# A helical minibinder against a Paraburkholderia DUF4286 family protein

The starting design is an 88-residue minibinder that lays two helices against a DUF4286 family protein from Paraburkholderia. Every structure and binding outcome described here is computed, and none is measured.

Target sequence: MKRHALIVFSNPVPGRESEFNEWYSQRHIQDVLEVPGFLSAQRFRLAQDDANAQWQYLAIYEFEAELPEGVLAELFNRAGSARMVLSDAMDMQHYSATPWVAITEKLGANPNPNPNPNPNR

Starting binder: NPLSPEERREIEERLEELEEAISQTLVNIEVLLARISYFEEEREESSDSEEKEELAQYIAEDRKELRKEMKKLIALNFQYSELERMLQ

Here is the predicted structure of the unmutated complex.
Amino acid sequence: MKRHALIVFSNPVPGRESEFNEWYSQRHIQDVLEVPGFLSAQRFRLAQDDANAQWQYLAIYEFEAELPEGVLAELFNRAGSARMVLSDAMDMQHYSATPWVAITEKLGANPNPNPNPNPNR
Amino acid sequence: NPLSPEERREIEERLEELEEAISQTLVNIEVLLARISYFEEEREESSDSEEKEELAQYIAEDRKELRKEMKKLIALNFQYSELERMLQ
């Protein structure tokens, strides 16, 4: 089993951004996580507003698979069915969904090294 | 909702066409997944660098075709969902 990331760039249909976000955050990512092999999901918005940017939204998923195409085939088979309802507030003509395989372990930062807690003022 | 009987029938015929296309696309995906799995095992077991390179090319072509089938599948499912809503 190898760790993978699925990187999904997408946009709302113009004028339907609130509907897009509500559906995506409250329903869609949970439905994706139900697909066997998926481990986590997080959504992001473009951090610096740019109306000319190709993508306004990003979803990052992690999943495990021997063959990533098999997990994605199941995901896409569910998409649009009752198990994974799609919103017409998403621009389905312009999105990107690309799998990536991990080449390292997932490393965490050490946010609080103890440099020397306080010798003497 | 004011669908005429003719409009409803046309939508139902299109849904049947989409069901057929979806079913065929799923079969194509299953075949490609089986091919990729088989070639990956052969490549891993091989000790011949030319054979490994040839198998890698087969896998790359099958992955390209698989991506095309997967994009087709989600488009078909989305069209199906849109037409189903029109019948409500």

The binder rests mainly on a target helix running from Glu69 to Asn77. From its first helix, Leu26 touches target Asn77 and Leu33 touches target Glu69 and Gly70. From its second, Arg63 forms a salt bridge with target Glu69, which Leu66 also meets, while Met70, Leu73 and Ile74 gather around target Phe76. Farther along, binder Asn77 hydrogen-bonds to the target backbone, and binder Phe78 lies against target Leu86, Asp88 and Met92.

Each variant carries several edits to the binder and is compared with the baseline, the best design so far.

## The surface beside target Phe76 and Leu86

With Asn77Arg/Phe78Leu, predicted binding is essentially unchanged. The arginine gives up asparagine's hydrogen bonds to the backbone of target Phe76 and Ala79, but bonds to target Asn77 and reaches Gly80. The leucine keeps target Leu86 and Met92 while losing Asp88. New contacts may offset the lost ones, and the starting design remains the baseline.

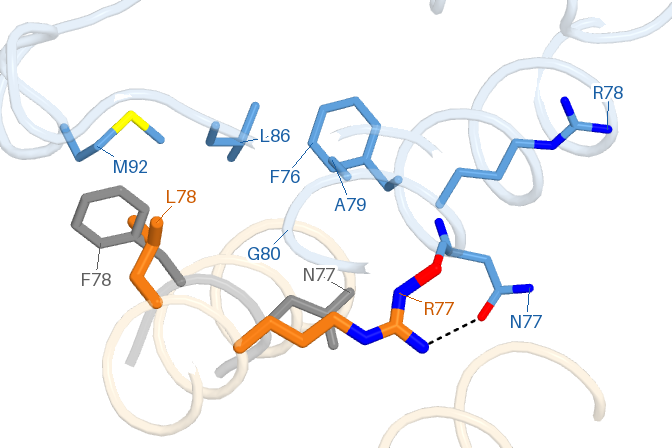
Asn77Arg/Phe78Leu near target Asn77, Gly80, Leu86 and Met92, with old side chains in gray, new ones in orange and target residues in blue. Dashes in these pictures mark polar contacts in a single prediction; the discussion ignores those that don't recur across predictions.

Met70Leu/Phe78Asn reduces predicted binding, and the model cannot place the variant reliably. In the baseline, Met70 covers target Leu72 and Phe76, and Phe78 covers target Leu86. Leucine stays nonpolar, whereas asparagine is small and polar, so the edit at 78 is the likelier cause.

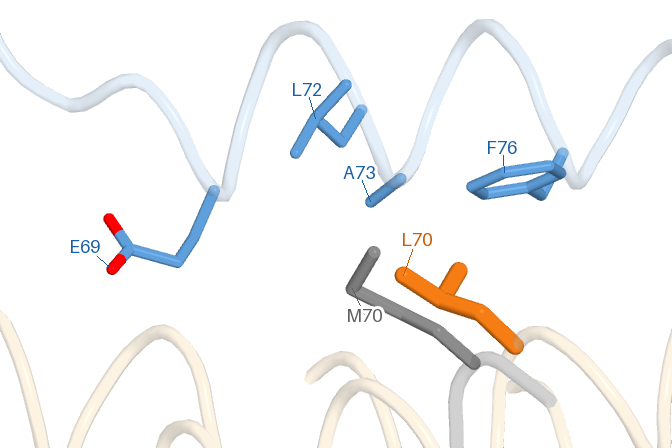
Met70Leu beside target Glu69, Leu72, Ala73 and Phe76.

## Around target Glu69

Leu33Asp/Arg63Tyr/Arg85Thr gives a predicted loss, with no dependable bound structure. Aspartate brings negative charge to a position that touched target Glu69, and tyrosine cannot replace Arg63's salt bridge to that residue. Either could explain the result. Binder Arg85 only grazed target Asp88 and probably matters less.

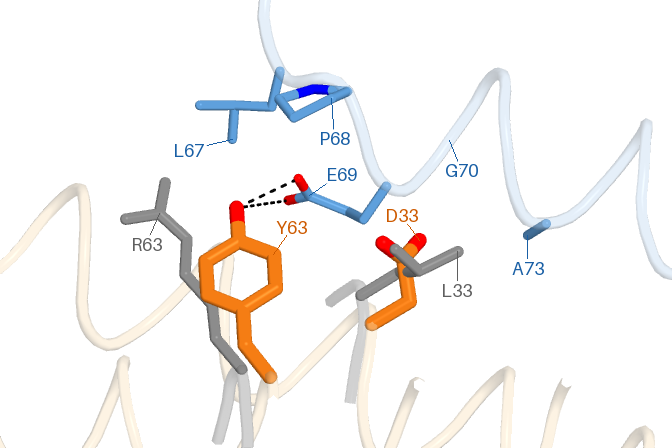
Leu33Asp/Arg63Tyr near target Leu67, Glu69 and Gly70.

For Arg63Glu/Leu66Glu, predicted binding is reduced and the docking is uncertain. Both original side chains contacted target Glu69. Replacing them with carboxylates removes the salt bridge and probably sets up repulsion in its place.

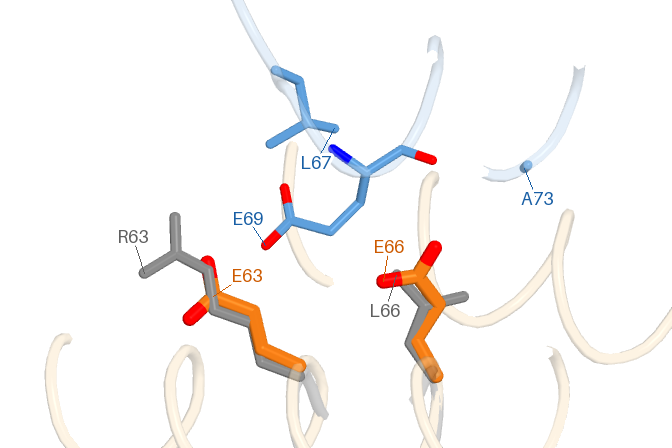
Arg63Glu/Leu66Glu laid onto the earlier design's pose, near target Leu67, Glu69 and Ala73.

## Along the target helix, from Glu69 to Asn77

Leu26Arg/Leu66Ile improves predicted binding greatly. Leu26 merely leaned on target Asn77, while arginine also hydrogen-bonds to it, a natural match for an amide. Ile66 keeps the contact with target Glu69, which binder Met70 now joins, although binder Leu73 leaves target Phe76. The new hydrogen bond is a plausible source of the gain, but neither edit is tested alone. Both carry forward into the new baseline.

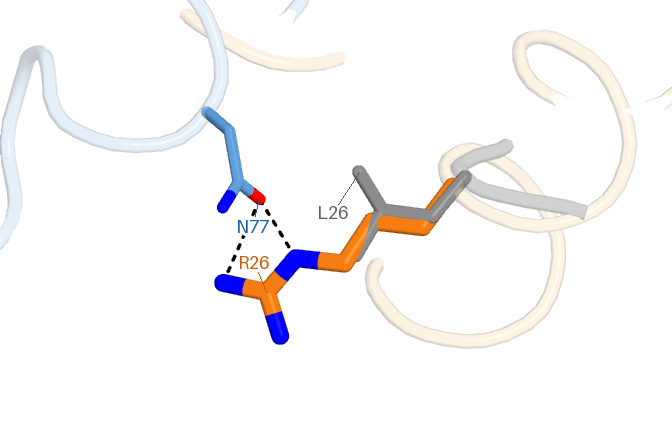
Leu26Arg beside target Asn77.

Arg26Glu/Ile66Ala/Glu82Asp brings a large predicted loss and no trustworthy placement. Glutamate lacks the hydrogen-bond donors that Arg26 offered target Asn77, and alanine offers target Glu69 less surface than isoleucine. Asp82 retains the negative charge that already sat near target Asp88, so the other edits seem more consequential.

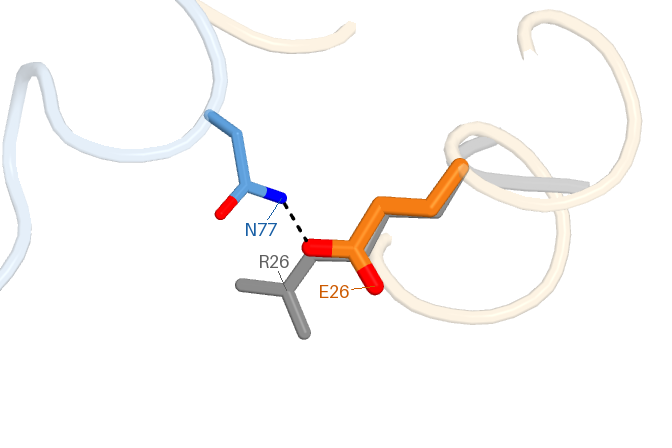
Arg26Glu beside target Asn77.

Under Ile36Lys/Arg63Trp/Met70Leu, predicted binding is sharply reduced, and the binder finds no well-defined position. Ile36, on the first helix, had made a nonpolar contact with target Leu67, for which lysine is a poorer partner. Tryptophan removes the charge paired with target Glu69, and leucine reshapes the side chain facing target Phe76. Their separate effects are unresolved.

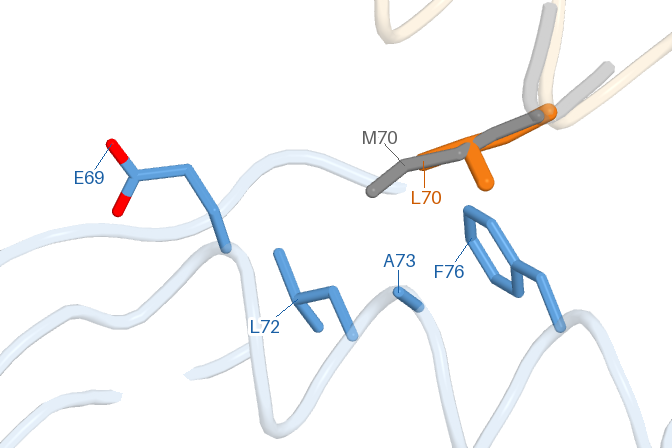
Met70Leu near target Glu69, Leu72, Ala73 and Phe76.

Met70Leu/Glu82Lys leaves predicted binding about unchanged. Leu70 loses target Glu69 but keeps Leu72, Ala73 and Phe76. Lys82 removes the like charge near target Asp88, yet makes only glancing contact with it. Elsewhere, binder Arg67 gains a salt bridge to target Glu69, and binder Phe78 loses target Asp88. Leucine thus appears tolerable at 70, which points to its companion edits in the earlier losses. The baseline stays.

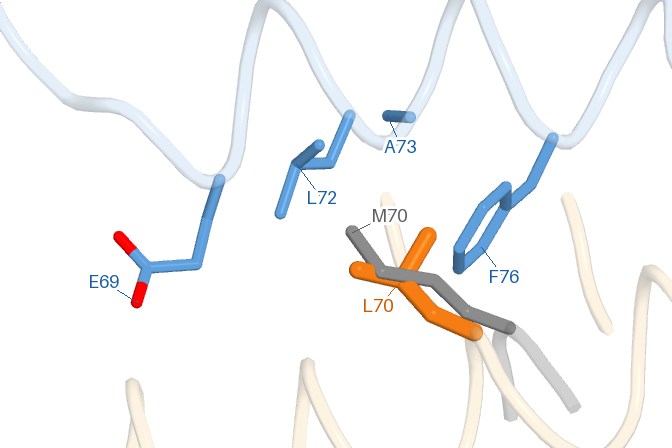
Met70Leu against target Leu72, Ala73 and Phe76, with Glu69 nearby.

The variant Arg26Gln/Arg63Tyr/Ser81Thr shows a large predicted loss, with its binding mode unresolved. Glutamine could still hydrogen-bond to target Asn77, and binder Ser81 only brushed target Gly80. Suspicion falls on position 63, where removing the salt bridge to target Glu69 again accompanies a loss.

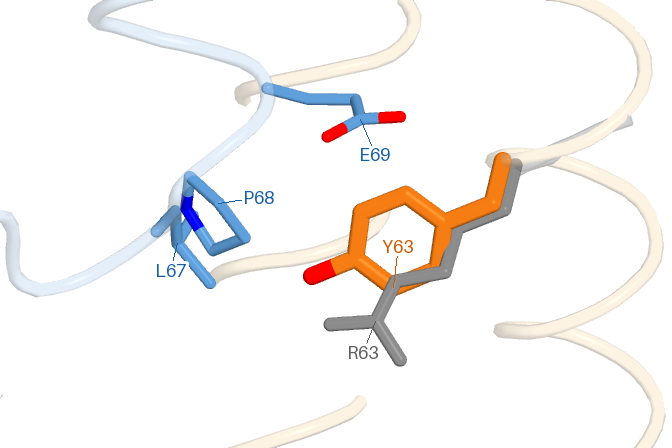
Arg63Tyr near target Leu67, Pro68 and Glu69.

## The target loops and the flanks of the helix

With Arg67Glu/Ile74Ala/Glu82Lys, predicted binding is greatly improved. Binder Arg67 had no steady contact, and its replacement only skims target Ala97. Ala74 releases target Phe76 but keeps Ala79, and Lys82 now forms a salt bridge with target Asp88. Unedited positions also engage: binder Lys71 hydrogen-bonds to the backbone of target Tyr95, and binder Ser81 to that of target Gly80. Binder Arg26 and Met70 give up some packing.

Glu82Lys brought no gain alongside Met70Leu, so charge reversal alone may not suffice. Perhaps the smaller residue at 74 lets the second helix settle against the loops. All three edits enter the baseline.

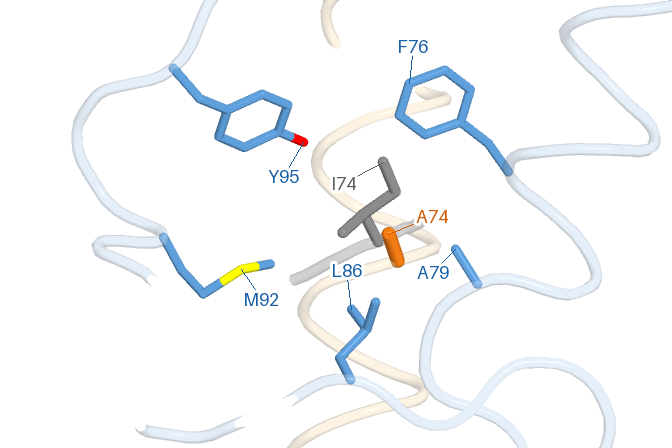
Ile74Ala near target Phe76, Ala79, Leu86 and Tyr95.

Ile36Glu/Phe78Leu produces a large predicted loss. Glu36 trades the contact with target Leu67 for an approach to the like-charged target Glu69. Where Phe78 spanned target Leu86, Ser87 and Asp88, leucine hardly reaches Gly80 and Leu86. Since Phe78Leu was tolerated in an earlier variant, either the repulsion dominates or the ring matters more in this baseline.

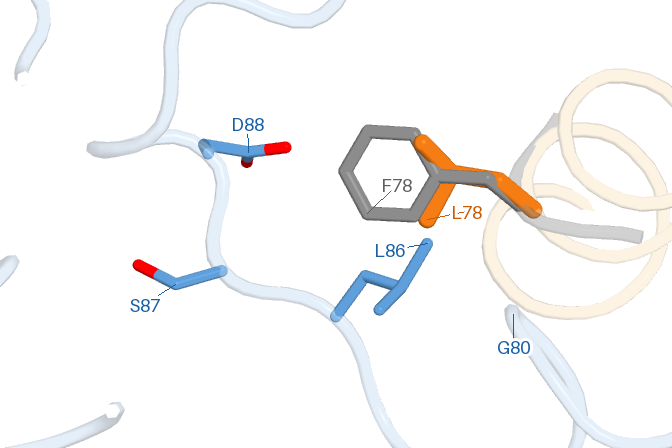
Phe78Leu near target Gly80, Leu86, Ser87 and Asp88.

Predicted binding for Ile36Arg/Leu73Lys/Phe78Val is strongly reduced. Arg36 leaves target Leu67 and pairs with target Glu69, while binder Arg63 and Ile66 both lose that glutamate. Lys73 hydrogen-bonds to target Asn77 but abandons Phe76, and Val78 retains only target Leu86. The new polar contacts apparently cannot repay the lost packing and the displaced salt bridge.

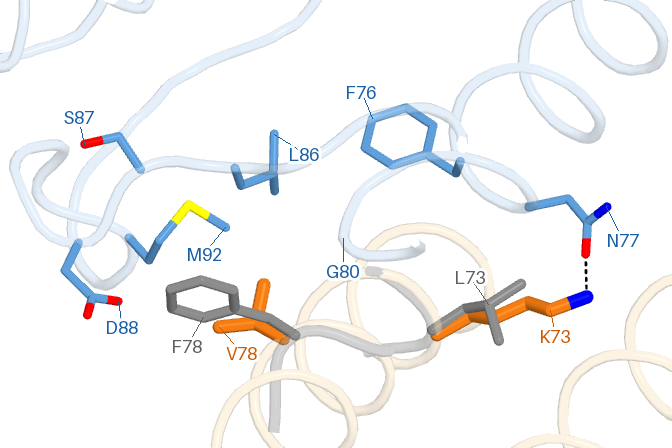
Leu73Lys/Phe78Val near target Phe76, Asn77, Leu86 and Asp88.

Met70Trp/Lys71Tyr reduces predicted binding. Tryptophan keeps methionine's partners and adds target Glu69. Tyrosine still lies against target Tyr95, but its backbone hydrogen bond goes to target Ala97 instead. Binder Ala74 switches from target Ala79 to Phe76, and binder Lys82 loses its salt bridge to target Asp88. The bulky rings may shift the helix enough to cost contacts farther along it.

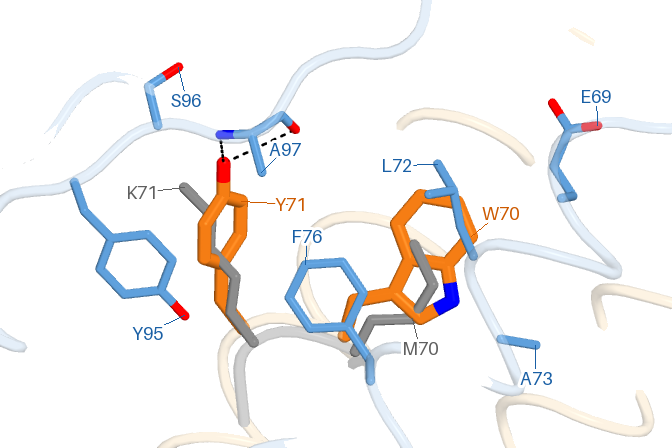
Met70Trp/Lys71Tyr near target Leu72, Phe76, Tyr95 and Ala97.

## Polar contacts from target Asn77 to Tyr95

Arg26Met/Leu73Ile leads to a large predicted loss. Methionine touches target Asn77 without arginine's hydrogen bond. Ile73 meets target Phe76 and Asn77 as leucine did, but binder Lys71 loses its bond to the backbone of target Tyr95. The result fits a preference for a donor at 26, though isoleucine's branching may also disturb the fit.

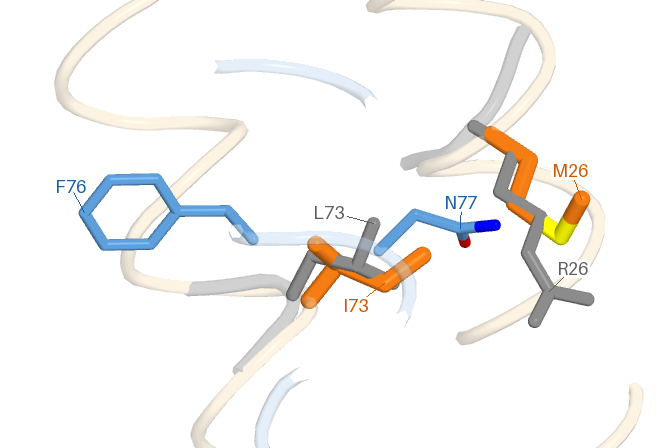
Arg26Met/Leu73Ile beside target Phe76 and Asn77.

With Arg26Ser/Asn77Phe/Lys82His, predicted binding is greatly reduced and no reliable complex emerges. Serine is probably too short to reach target Asn77. Phenylalanine cannot reproduce the binder asparagine's hydrogen bonds to the backbone of target Asn77 and Ala79. Histidine, mostly uncharged at neutral pH, is a weak substitute for lysine opposite target Asp88.

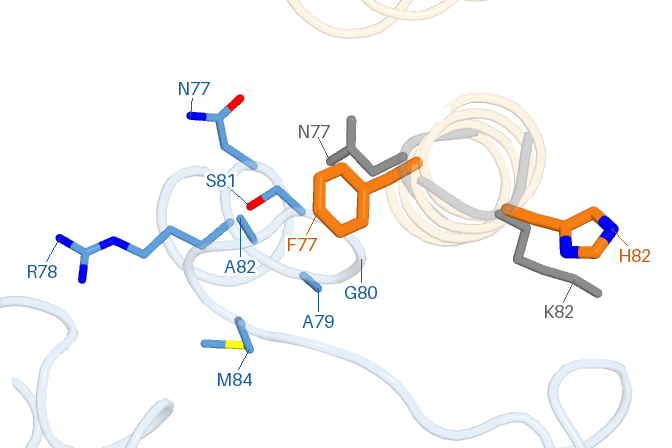
Asn77Phe/Lys82His laid onto the earlier design's pose, near target Asn77, Ala79, Gly80 and Ser81.

The combination Met70Leu/Lys71His/Phe78His gives a predicted loss. Leu70 preserves methionine's contacts. His71 touches target Phe76 and Tyr95 and hydrogen-bonds to the latter, replacing lysine's bond to its backbone. His78 keeps target Leu86 and bonds to Asp88, but loses Ser87. The contacts do not clearly explain the loss, though burying polar rings may carry a cost.

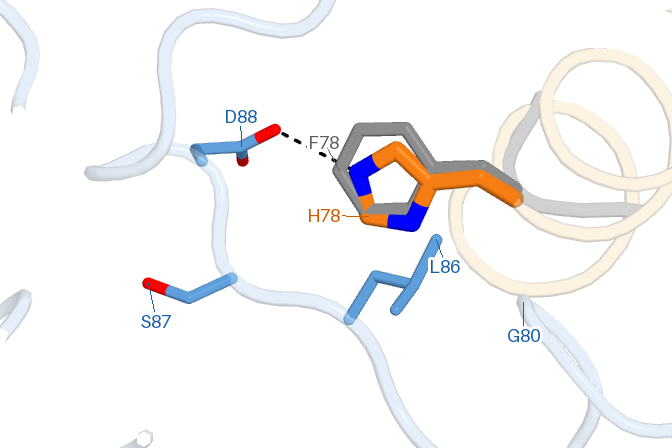
Phe78His near target Gly80, Leu86, Ser87 and Asp88.

## The binder's first helix and target Leu67

Arg26Gln/Leu33Lys leaves predicted binding essentially unchanged. Glutamine preserves the hydrogen bond to target Asn77, suggesting that position 26 needs a long donor more than a positive charge. Lys33 lies against target Glu69 and adds Ala73, without forming a salt bridge. Binder Glu40 takes over from Ile36 at target Leu67. The edits are not kept.

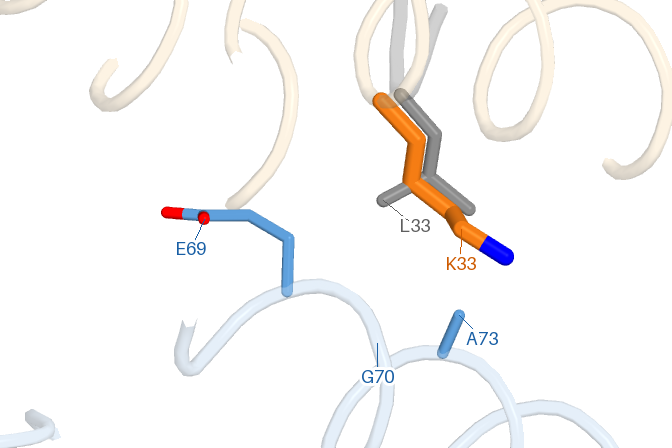
Leu33Lys near target Glu69, Gly70 and Ala73.

For Leu33Tyr/Glu67Phe, predicted binding is about unchanged. Tyr33 extends from target Glu69 to Leu67 and Gly70, and Phe67 lies against target Phe76 and Ala97, where glutamate made almost no contact. Binder Glu40 again replaces Ile36 at target Leu67. The contacts do not show why the added aromatic surface brings no gain, and the baseline holds.

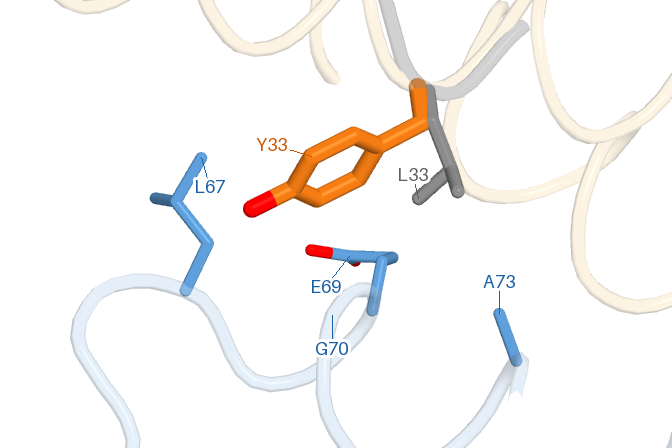
Leu33Tyr near target Leu67, Glu69, Gly70 and Ala73.

## The assembled interface

The best design carries Leu26Arg/Leu66Ile/Arg67Glu/Ile74Ala/Glu82Lys. Its predicted binding is greatly improved over the start, and its interface is modelled with confidence.

Final binder: NPLSPEERREIEERLEELEEAISQTRVNIEVLLARISYFEEEREESSDSEEKEELAQYIAEDRKEIEKEMKKLAALNFQYSKLERMLQ

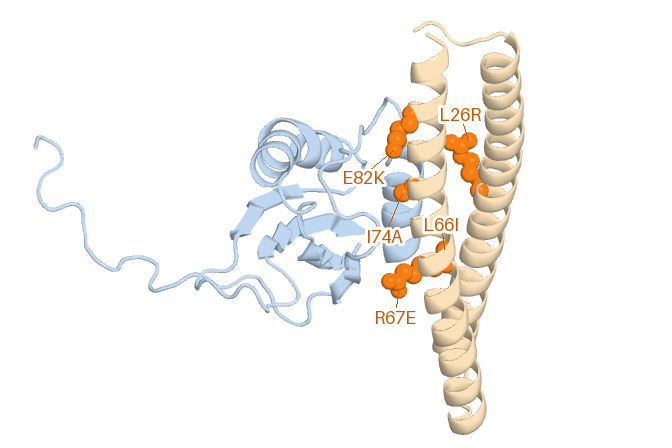
The whole final complex, with the target in pale blue, the binder in pale orange and side chains that differ from the start as orange spheres.

The predictions favor a nonpolar center bordered by well-placed polar contacts, though every preference is inferred from combined edits. At the center, binder position 70 suits methionine or leucine against target Leu72, Ala73 and Phe76, supported by Leu73 and a small Ala74. Binder Phe78 covers the target's Leu86 loop, and binder Ile36 meets target Leu67.

At the border, the predictions favor binder Arg63 paired with target Glu69, binder Ile66 alongside it, and binder Lys82 paired with target Asp88. Position 26 suits a long hydrogen-bond donor, arginine or glutamine, facing target Asn77. Binder Lys71, Asn77 and Ser81 secure the target backbone, while positions 33 and 67 accept varied side chains.

The predictions disfavor acidic residues at binder positions 33, 36, 63 and 66, all near target Glu69, and any tested replacement of Arg63. Losses also accompany polar or much smaller residues at 78 and paired bulky rings at 70 and 71. Added contacts appear to be worth little when they displace those that already hold the binder in position.